Designing a minibinder against an Activator of Hsp90 ATPase homologue

The target is an Activator of Hsp90 ATPase homologue 1/2-like C-terminal domain-containing protein from Bacillales, possibly just one domain of it. Its binding site spans helices, strands and loops, mixing aromatic residues and methionines with several glutamates.

Target sequence: MEHNTIEQEIFIDAPVQKVWEFVSAPAWWVGENGPDHITIDGNRVVAECKYGRFPVLIETTNAPSSIACRWASSYPGEEPKAGNSTLVEFSLTPENGGTQLKVTESGFAHLDAPESDQIRFFEENSEGWSMMLNVIKDRAQ

Starting binder, 66 residues: LLGLYNIVRREFRRIVEAREAAGERDPKKFLKEVKKLFEKYDEDLTPPLKEFFTRKAEEVAKKMAQ

Structure prediction before any mutation:
Amino acid sequence: MEHNTIEQEIFIDAPVQKVWEFVSAPAWWVGENGPDHITIDGNRVVAECKYGRFPVLIETTNAPSSIACRWASSYPGEEPKAGNSTLVEFSLTPENGGTQLKVTESGFAHLDAPESDQIRFFEENSEGWSMMLNVIKDRAQ
Amino acid sequence: LLGLYNIVRREFRRIVEAREAAGERDPKKFLKEVKKLFEKYDEDLTPPLKEFFTRKAEEVAKKMAQ
């Protein structure tokens, strides 16, 4: 499907472990100033700030190489479930003394929404990931 | 980063959609609403996020004038 999976990558001039600590930390999931509160219950992590709650389901973790989390990015604050969520995966590969960071976000075509909304969510998040990968790079270097 | 980005993006889209539904063509009125949105988040809307949404707002405003 043409609008189901975002895939972007960036080279970061920092060791894999440093990039891993940033992309796997709950603070990065909320905002650059971090959350006010974090609740952990098994694989469910809820980061909170004064603007809302961000429930995330951690599905797989292979430190320091990959982490996959499900969240309701198109419906901020909702608990992730079938029909409202996408899968975000970071993959980290050592390269030339630095890190090649790849992000995927998939499942837009399975959102319980009209196809036009699925495409719009995909396009909006594609633009957002371009900005956010540069933030990760700047913070990790 | 992602959480705050997603909330602001949703609110920004709602502003755009409301202006389109009303047939509003005045870019200054649109940009005023976007400024109110930025003021709501104050310093928590850090420079990368503010710059991103400023560029998006300018793009929308330019299209409104065409």
């Amino acid at each position: 499907m043409e609008h189901n999976t975002i895939e972007q990558e960036i080279f970061i001039d920092a060791p894999v472990q440093k990039v891993w600590e940033f992309v796997s930390a709950p603070a990065w999931w909320v905002g650059e100033n971090g959350p006010d509160h974090i609740t952990i219950d098994g694989n469910r992590v809820v980061a909170e700030c004064k603007y809302g709650r961000f429930p995330v389901l951690i599905e797989t973790t292979n430190a320091p190489s990959s982490i996959a989390c499900r969240w309701a990015s198109s419906y901020p604050g909702e608990e992730p479930k079938a029909g409202n969520s996408t899968l975000v995966e970071f993959s980290l590969t050592p390269e030339n003394g630095g890190t090649q960071l790849k992000v995927t976000e998939s499942g837009f075509a399975h959102l319980d929404a009209p196809e036009s909304d699925q495409i719009r969510f995909f396009e909006e998040n594609s633009e957002g990931w371009s900005m956010m990968l540069n933030v990760i790079k700047d913070r990790a270097q | 980063l992602l959480g705050l980005y997603n909330i602001v993006r949703r609110e920004f889209r709602r502003i755009v959609e409301a202006r389109e539904a009303a047939g509003e063509r005045d870019p200054k009125k649109f940009l005023k609403e976007v400024k109110k949105l930025f003021e709501k988040y104050d310093e928590d809307l850090t420079p990368p996020l503010k710059e991103f949404f400023t560029r998006k707002a300018e793009e929308v405003a330019k299209k409104m004038a065409q």

Initially, the binder's N-terminus hydrogen-bonds to the backbone of target Trp28, Trp29 and Val30. Binder helices 1 and 3 meet the target's helical stretch around Glu124, Glu127 and Met131, while helix 2 and the following loop reach target Tyr51.

All structures and outcomes here are computed, and none has been checked by experiment. Each step modifies the best design so far, called the reference.

1. Y41I in binder helix 2 decreases predicted affinity relative to the reference. Tyrosine rests against target Tyr51 and hydrogen-bonds to it through the binder backbone; isoleucine keeps only the packing. A branched aliphatic side chain may fit that ring less well than an aromatic one. The reference stays.

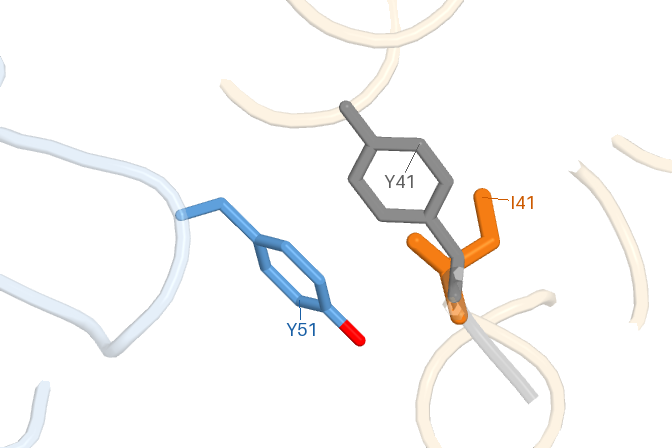
Y41I beside target Tyr51, with the old side chain gray, the new one orange and the target blue. In every panel, a dashed line is a polar contact in that particular model; the discussion ignores those that don't recur across predictions.

2. With L1M at the N-terminus and L4E in helix 1, predicted binding gets worse. Methionine preserves the packing against target Met132 and Val135, but glutamate loses leucine's contact with target Tyr51 and its backbone bond to Val30. An acid near target Glu32 is the likelier problem, though neither substitution is isolated. Both are dropped.

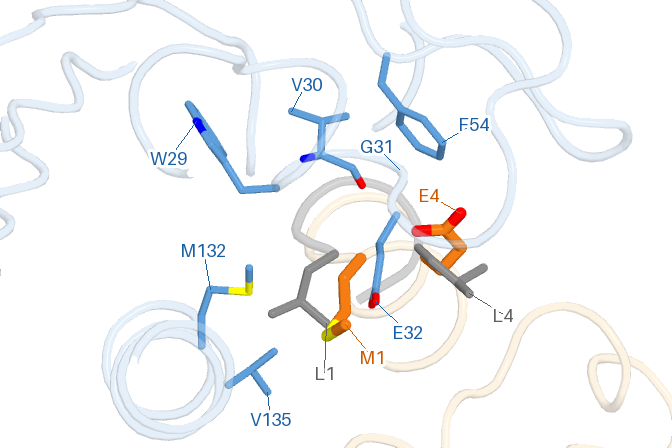
L1M and L4E with target Val30, Glu32, Phe54, Met132 and Val135.

3. With Y41R in helix 2 and K56R in helix 3 applied, binding is expected to be greatly reduced. The old residues engage target Tyr51 and Glu127, respectively. The variant cannot be placed reliably on the target, so there are no new contacts to explain the drop, and it is discarded.

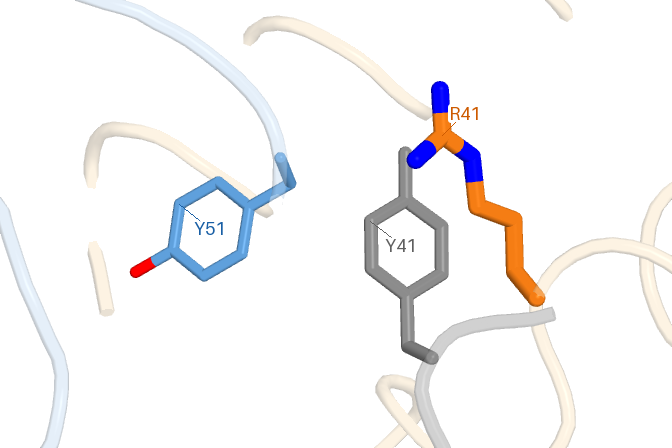
Y41R with target Tyr51.

4. The variant carrying R10I in helix 1 and F52Q in helix 3 has lower predicted affinity. Isoleucine still touches target Pro76 but cannot hydrogen-bond to its backbone as arginine does. Glutamine trades phenylalanine's packing against target Glu127 and Met131 for a hydrogen bond to Glu127. Either loss could matter, and the reference stands.

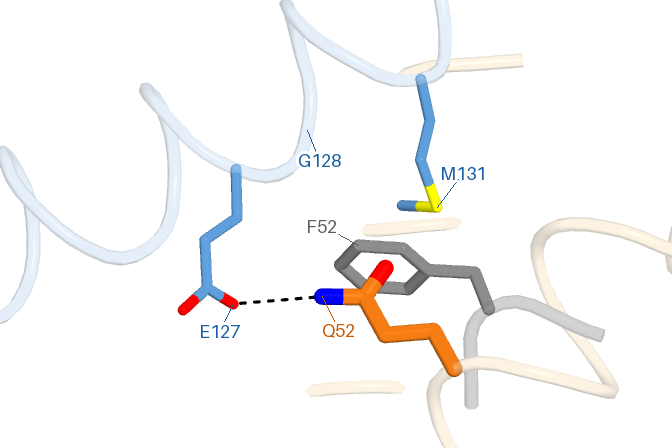
F52Q with target Glu127, Gly128 and Met131.

5. When it comes to R10A in helix 1 and L49R in helix 3, modelled binding gets much worse. The original side chains contact target Pro76 and Met131, respectively. Putting a charge against that methionine may be costly, but no trustworthy pose emerges to confirm it. Neither substitution is kept.

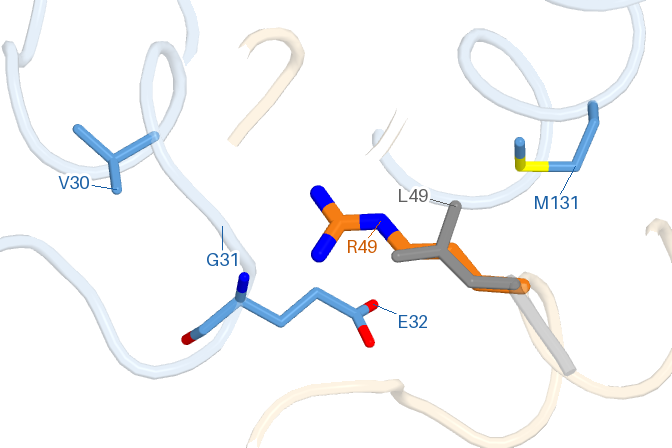
L49R laid onto the earlier design's pose, with target Val30, Gly31, Glu32 and Met131.

6. With L1M at the N-terminus and D44M in the loop after helix 2, binding is predicted to be enhanced. Binder Met1 adds packing against target Trp28 and Glu32 while retaining Met132 and Val135. Binder Met44 exchanges aspartate's polar bonds to target Asn33, Lys50 and Tyr51 for packing against Cys49 and Tyr51. Broader nonpolar contact may outweigh the lost bonds. Both substitutions enter the reference.

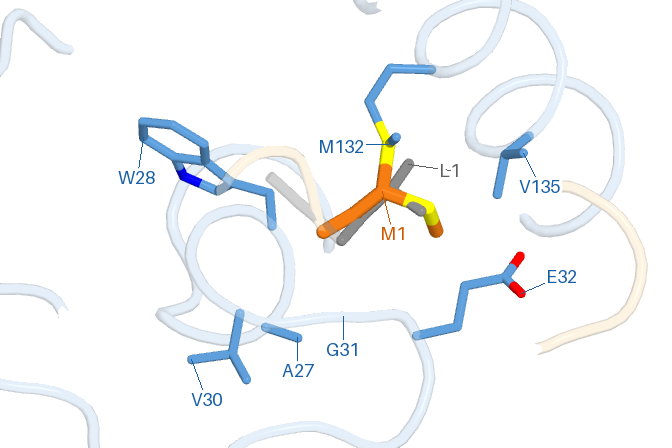
L1M with target Trp28, Glu32, Met132 and Val135.

7. Combining L4E and N6L in helix 1, T46Y in the loop and P48E in helix 3 decreases computed affinity. Binder Glu4 again loses target Val30 and Tyr51, Leu6 replaces a hydrogen bond to target Ser73 with packing, and Tyr46 gives up threonine's bond to target Glu32. A salt bridge from binder Glu48 to target Arg139 apparently cannot compensate, and the set is dropped.

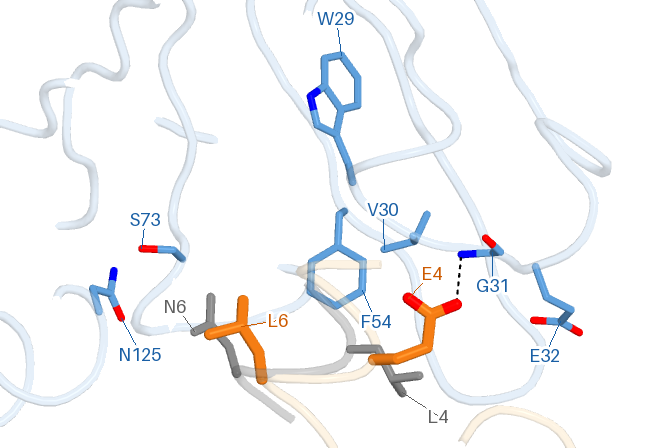
N6L and L4E with target Val30, Gly31, Glu32, Ser73 and Asn125.

8. For M1L, R9M in helix 1, Y41F in helix 2 and E43D in the loop, predicted binding stays about where it was. Leucine gains target Trp129 but leaves Glu32 and Val135, methionine loses arginine's salt bridge to target Glu127, and phenylalanine stays against target Tyr51. Aspartate swaps a bridge to target Lys50 for a backbone bond to Asn33. These effects may be small or may cancel; the reference is unchanged.

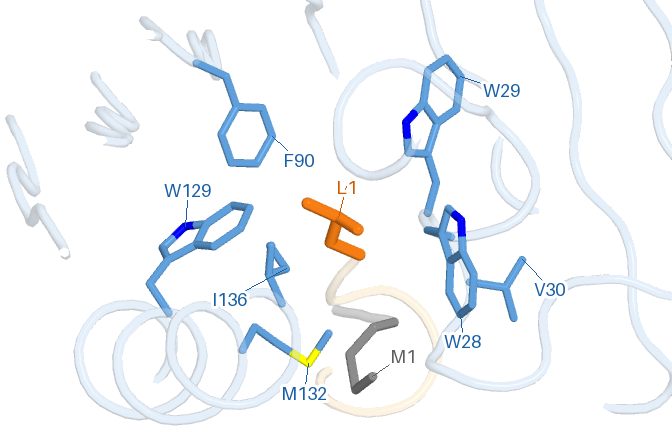
M1L with target Trp28, Trp29, Trp129 and Met132.

9. With L4E, N6L and V8I in helix 1 and M44D in the loop applied, expected binding is reduced. Binder Glu4 sits near target Glu32, where repulsion is plausible, and Asp44 lacks methionine's contact with target Cys49. Binder Leu6 meets target Trp71 and Ser73, while position 8 has no lasting contact either way. Nothing carries forward.

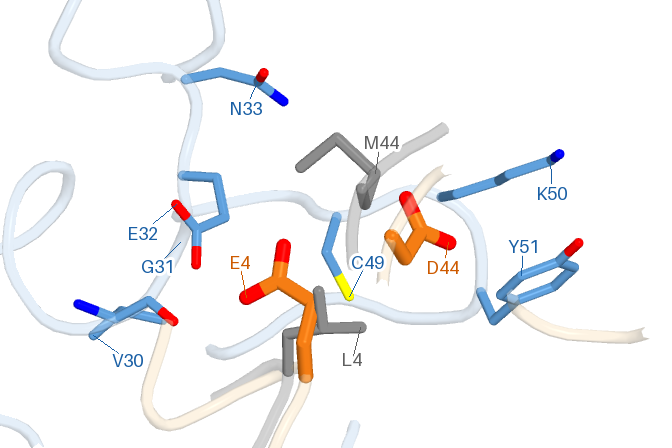
L4E and M44D with target Gly31, Glu32, Cys49 and Tyr51.

10. The variant with Y5F and N6L in helix 1 and E39K and Y41F in helix 2 has increased predicted affinity. Binder Phe5 loses tyrosine's bonds to the target backbone but lies across target Glu127, Gly128 and Met131. Binder Leu6 trades a hydrogen bond for packing against target Trp71, Ser73 and Asn125. Position 41 keeps target Tyr51, and position 39 remains off the interface. Better nonpolar fit may explain the gain, and all four join the reference.

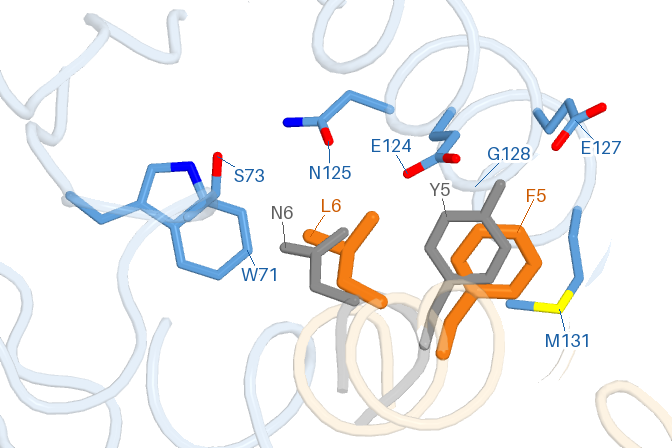
Y5F and N6L with target Trp71, Ser73, Asn125, Glu127, Gly128 and Met131.

11. As for E43L in the binder loop, modelled binding gets better. Neither side chain contacts the target consistently, so direct contacts do not explain this. Elsewhere, binder Leu4 and Phe41 gain interactions with target Tyr51 as other residues lose them, and binder Ile7 regains target Pro76, suggesting a shift in seating. Leu43 is carried forward.

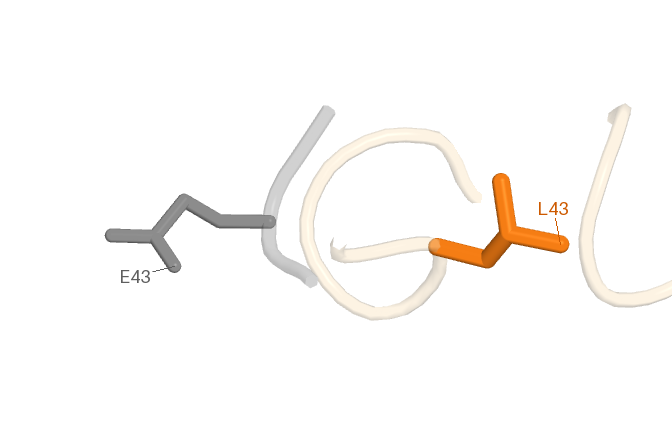
E43L with the old binder laid onto the new pose and no target residue close enough to draw.

12. With F5L and R13K in helix 1, binding is predicted to be sharply reduced. Leucine reaches target Met131 but loses the ring's coverage of Glu127 and Gly128. Lysine loses arginine's salt bridge to target Glu124 and its packing against Arg120, yet stays near that residue's positive charge. Both replacements may lack the necessary reach, and neither is kept.

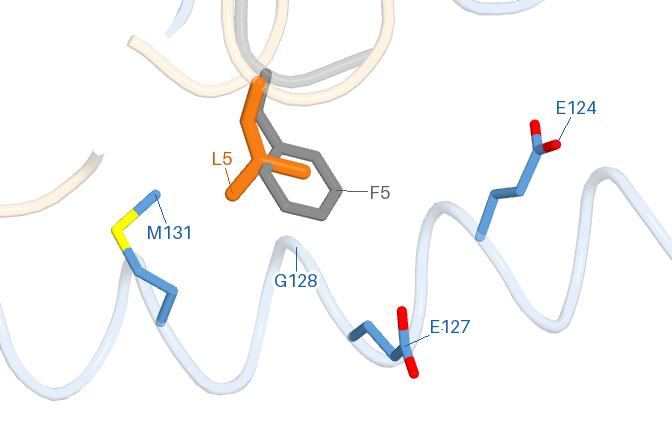
F5L with target Glu124, Glu127, Gly128 and Met131.

13. Together, G3S and R9K in helix 1, L45F in the loop and F52V in helix 3 greatly decrease computed affinity. Serine touches target Phe54 but loses glycine's backbone bond to Val30, perhaps through crowding. Lysine keeps the salt bridge to target Glu127 but loses that to Glu124. Binder position 45 loses its backbone bond to target Asn33, and position 52 moves from target Glu127 to Met131. The causes cannot be separated, and the reference stands.

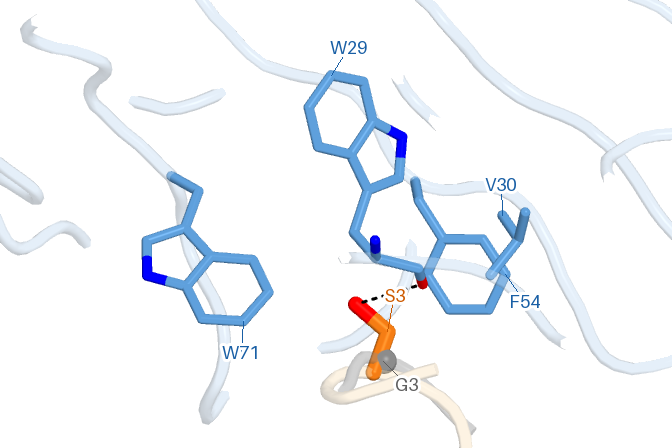
G3S with target Trp29, Val30, Phe54 and Trp71.

14. When it comes to R9Y, R10N and R13L in helix 1 and K40H in helix 2, predicted binding gets worse. Tyrosine hydrogen-bonds to target Glu127, but the arginine salt bridges to target Glu124 and Glu127 disappear, plausibly a poor trade on this acidic patch. Binder Asn10 and Leu13 only graze the target, while His40 gains a backbone bond to target Tyr51. The variant is set aside.

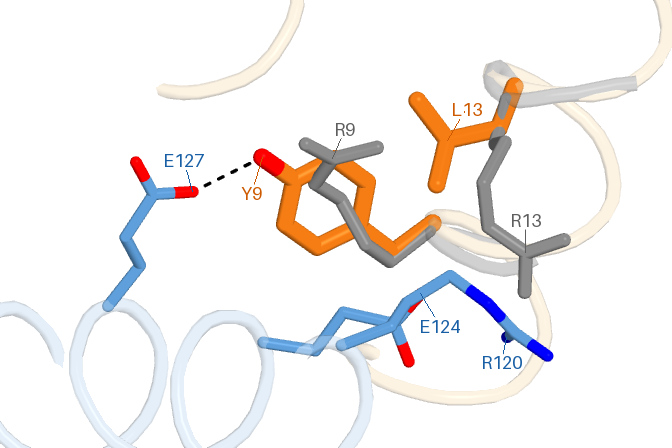
R9Y and R13L with target Arg120, Glu124 and Glu127.

15. With L4K in helix 1 and P48R in helix 3 applied, expected binding is greatly reduced. Lysine retains target Tyr51 and adds Glu32; arginine retains target Met131 and Val135 and adds a salt bridge to Asp138. Although binder Leu45 loses its bond to target Asn33, the contacts hardly explain so large a drop. Partly burying a charge or removing a proline near the helix start might contribute. Both are dropped.

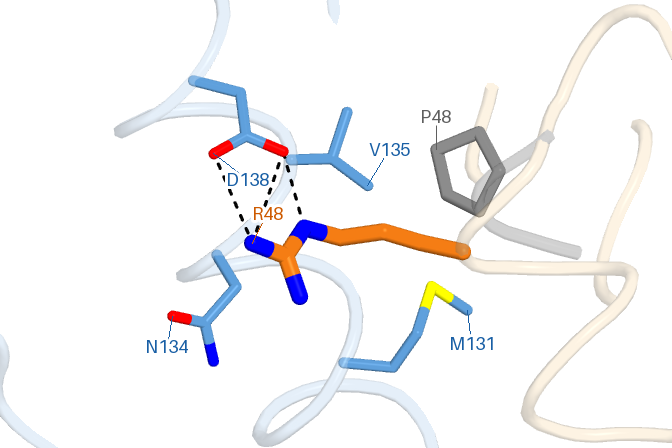
P48R with target Met131, Asn134, Val135 and Asp138.

16. L49T in binder helix 3 lowers predicted affinity far below that of the reference. Threonine hydrogen-bonds to target Glu32 but abandons leucine's packing against Met131, and backbone bonds elsewhere rearrange. As a lone substitution, it suggests that nonpolar bulk here is worth much more than the new polar bond. Leucine stays.

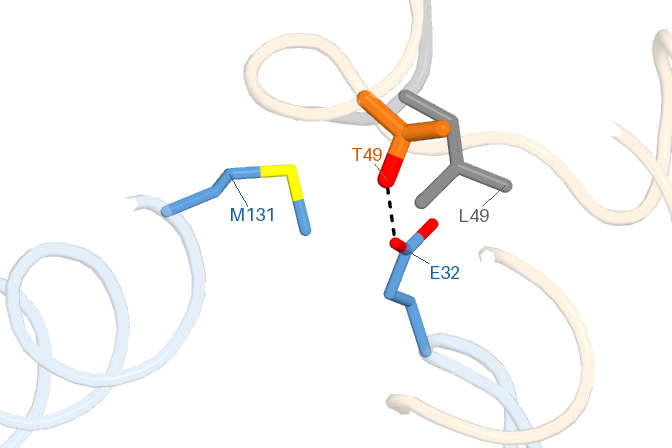
L49T with target Glu32 and Met131.

17. For M1L at the N-terminus and R9M in helix 1, modelled binding gets worse. Leucine gains backbone bonds but loses contact with target Glu32, while methionine cannot form arginine's salt bridges to target Glu124 and Glu127. Lost charge pairing may contribute, although this pair is also part of the neutral step 8, so context seems to matter. The reference holds.

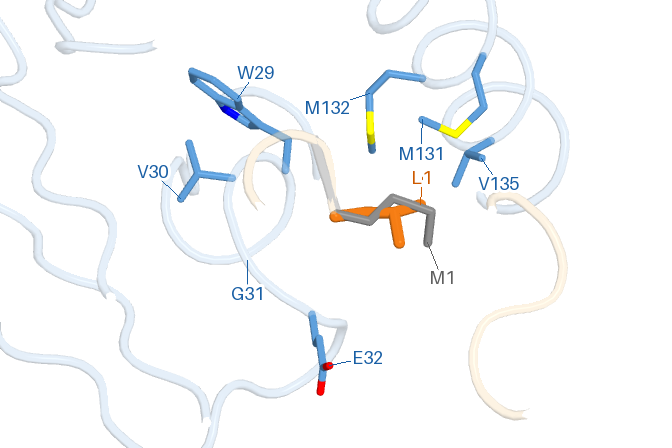
M1L with target Trp29, Val30, Gly31, Glu32, Met131, Met132 and Val135.

18. With M1L at the N-terminus and F5Y in helix 1, binding is predicted to be reduced. Leucine again loses target Glu32. Tyrosine keeps the ring's packing and adds a bond to the backbone of target Glu124, while binder Leu6 loses target Asn125 and binder Leu45 loses target Asn33. The added bond apparently does not offset these losses, and neither substitution is kept.

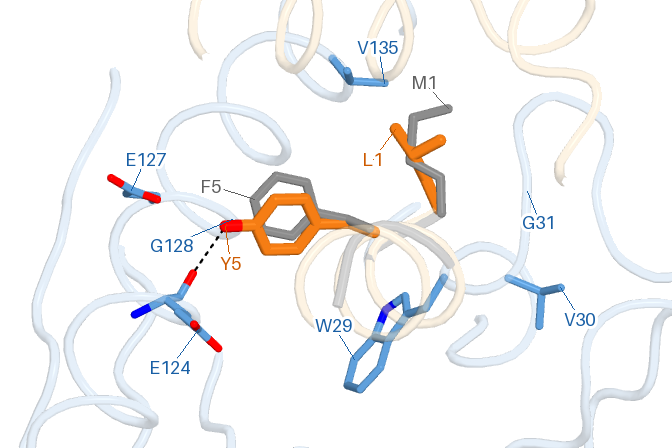
M1L and F5Y with target Trp29, Glu124, Glu127, Gly128 and Val135.

The best design is the reference from step 11, carrying L1M, Y5F, N6L, E39K, Y41F, E43L and D44M. Its interface is modelled with confidence, and its predicted binding is far better than that of the starting design.

Final sequence: MLGLFLIVRREFRRIVEAREAAGERDPKKFLKEVKKLFKKFDLMLTPPLKEFFTRKAEEVAKKMAQ

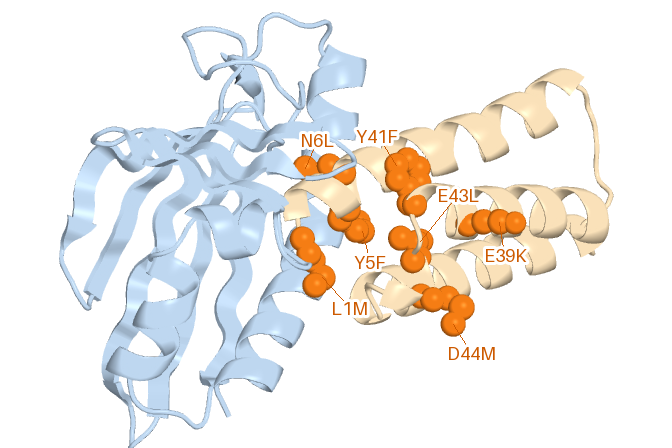
The final complex, with the target pale blue, the binder pale orange and side chains that differ from the start as orange spheres.

For this target, the predictions favor a largely nonpolar binder N-terminus whose backbone bonds to target Trp29 and Val30. That means methionine at position 1, leucines at 2, 4 and 6, glycine at 3, isoleucine at 7, and phenylalanine at 5 lying over target Gly128. Further along, arginines at 9 and 13 complement the acidic patch of target Glu124 and Glu127. These preferences rest on grouped substitutions or on contacts alone, so individual contributions remain uncertain.

The clearest predicted preferences come from lone substitutions: binder Leu49 over threonine against target Met131, an aromatic ring over isoleucine at 41 against target Tyr51, and leucine over glutamate at 43 despite its lack of steady contact. The predictions also favor keeping binder Pro48 and Phe52 and avoiding either charge at position 4, polar residues at 49 and a smaller side chain at 5. An added hydrogen bond or salt bridge is not, by itself, a reason to expect tighter binding here.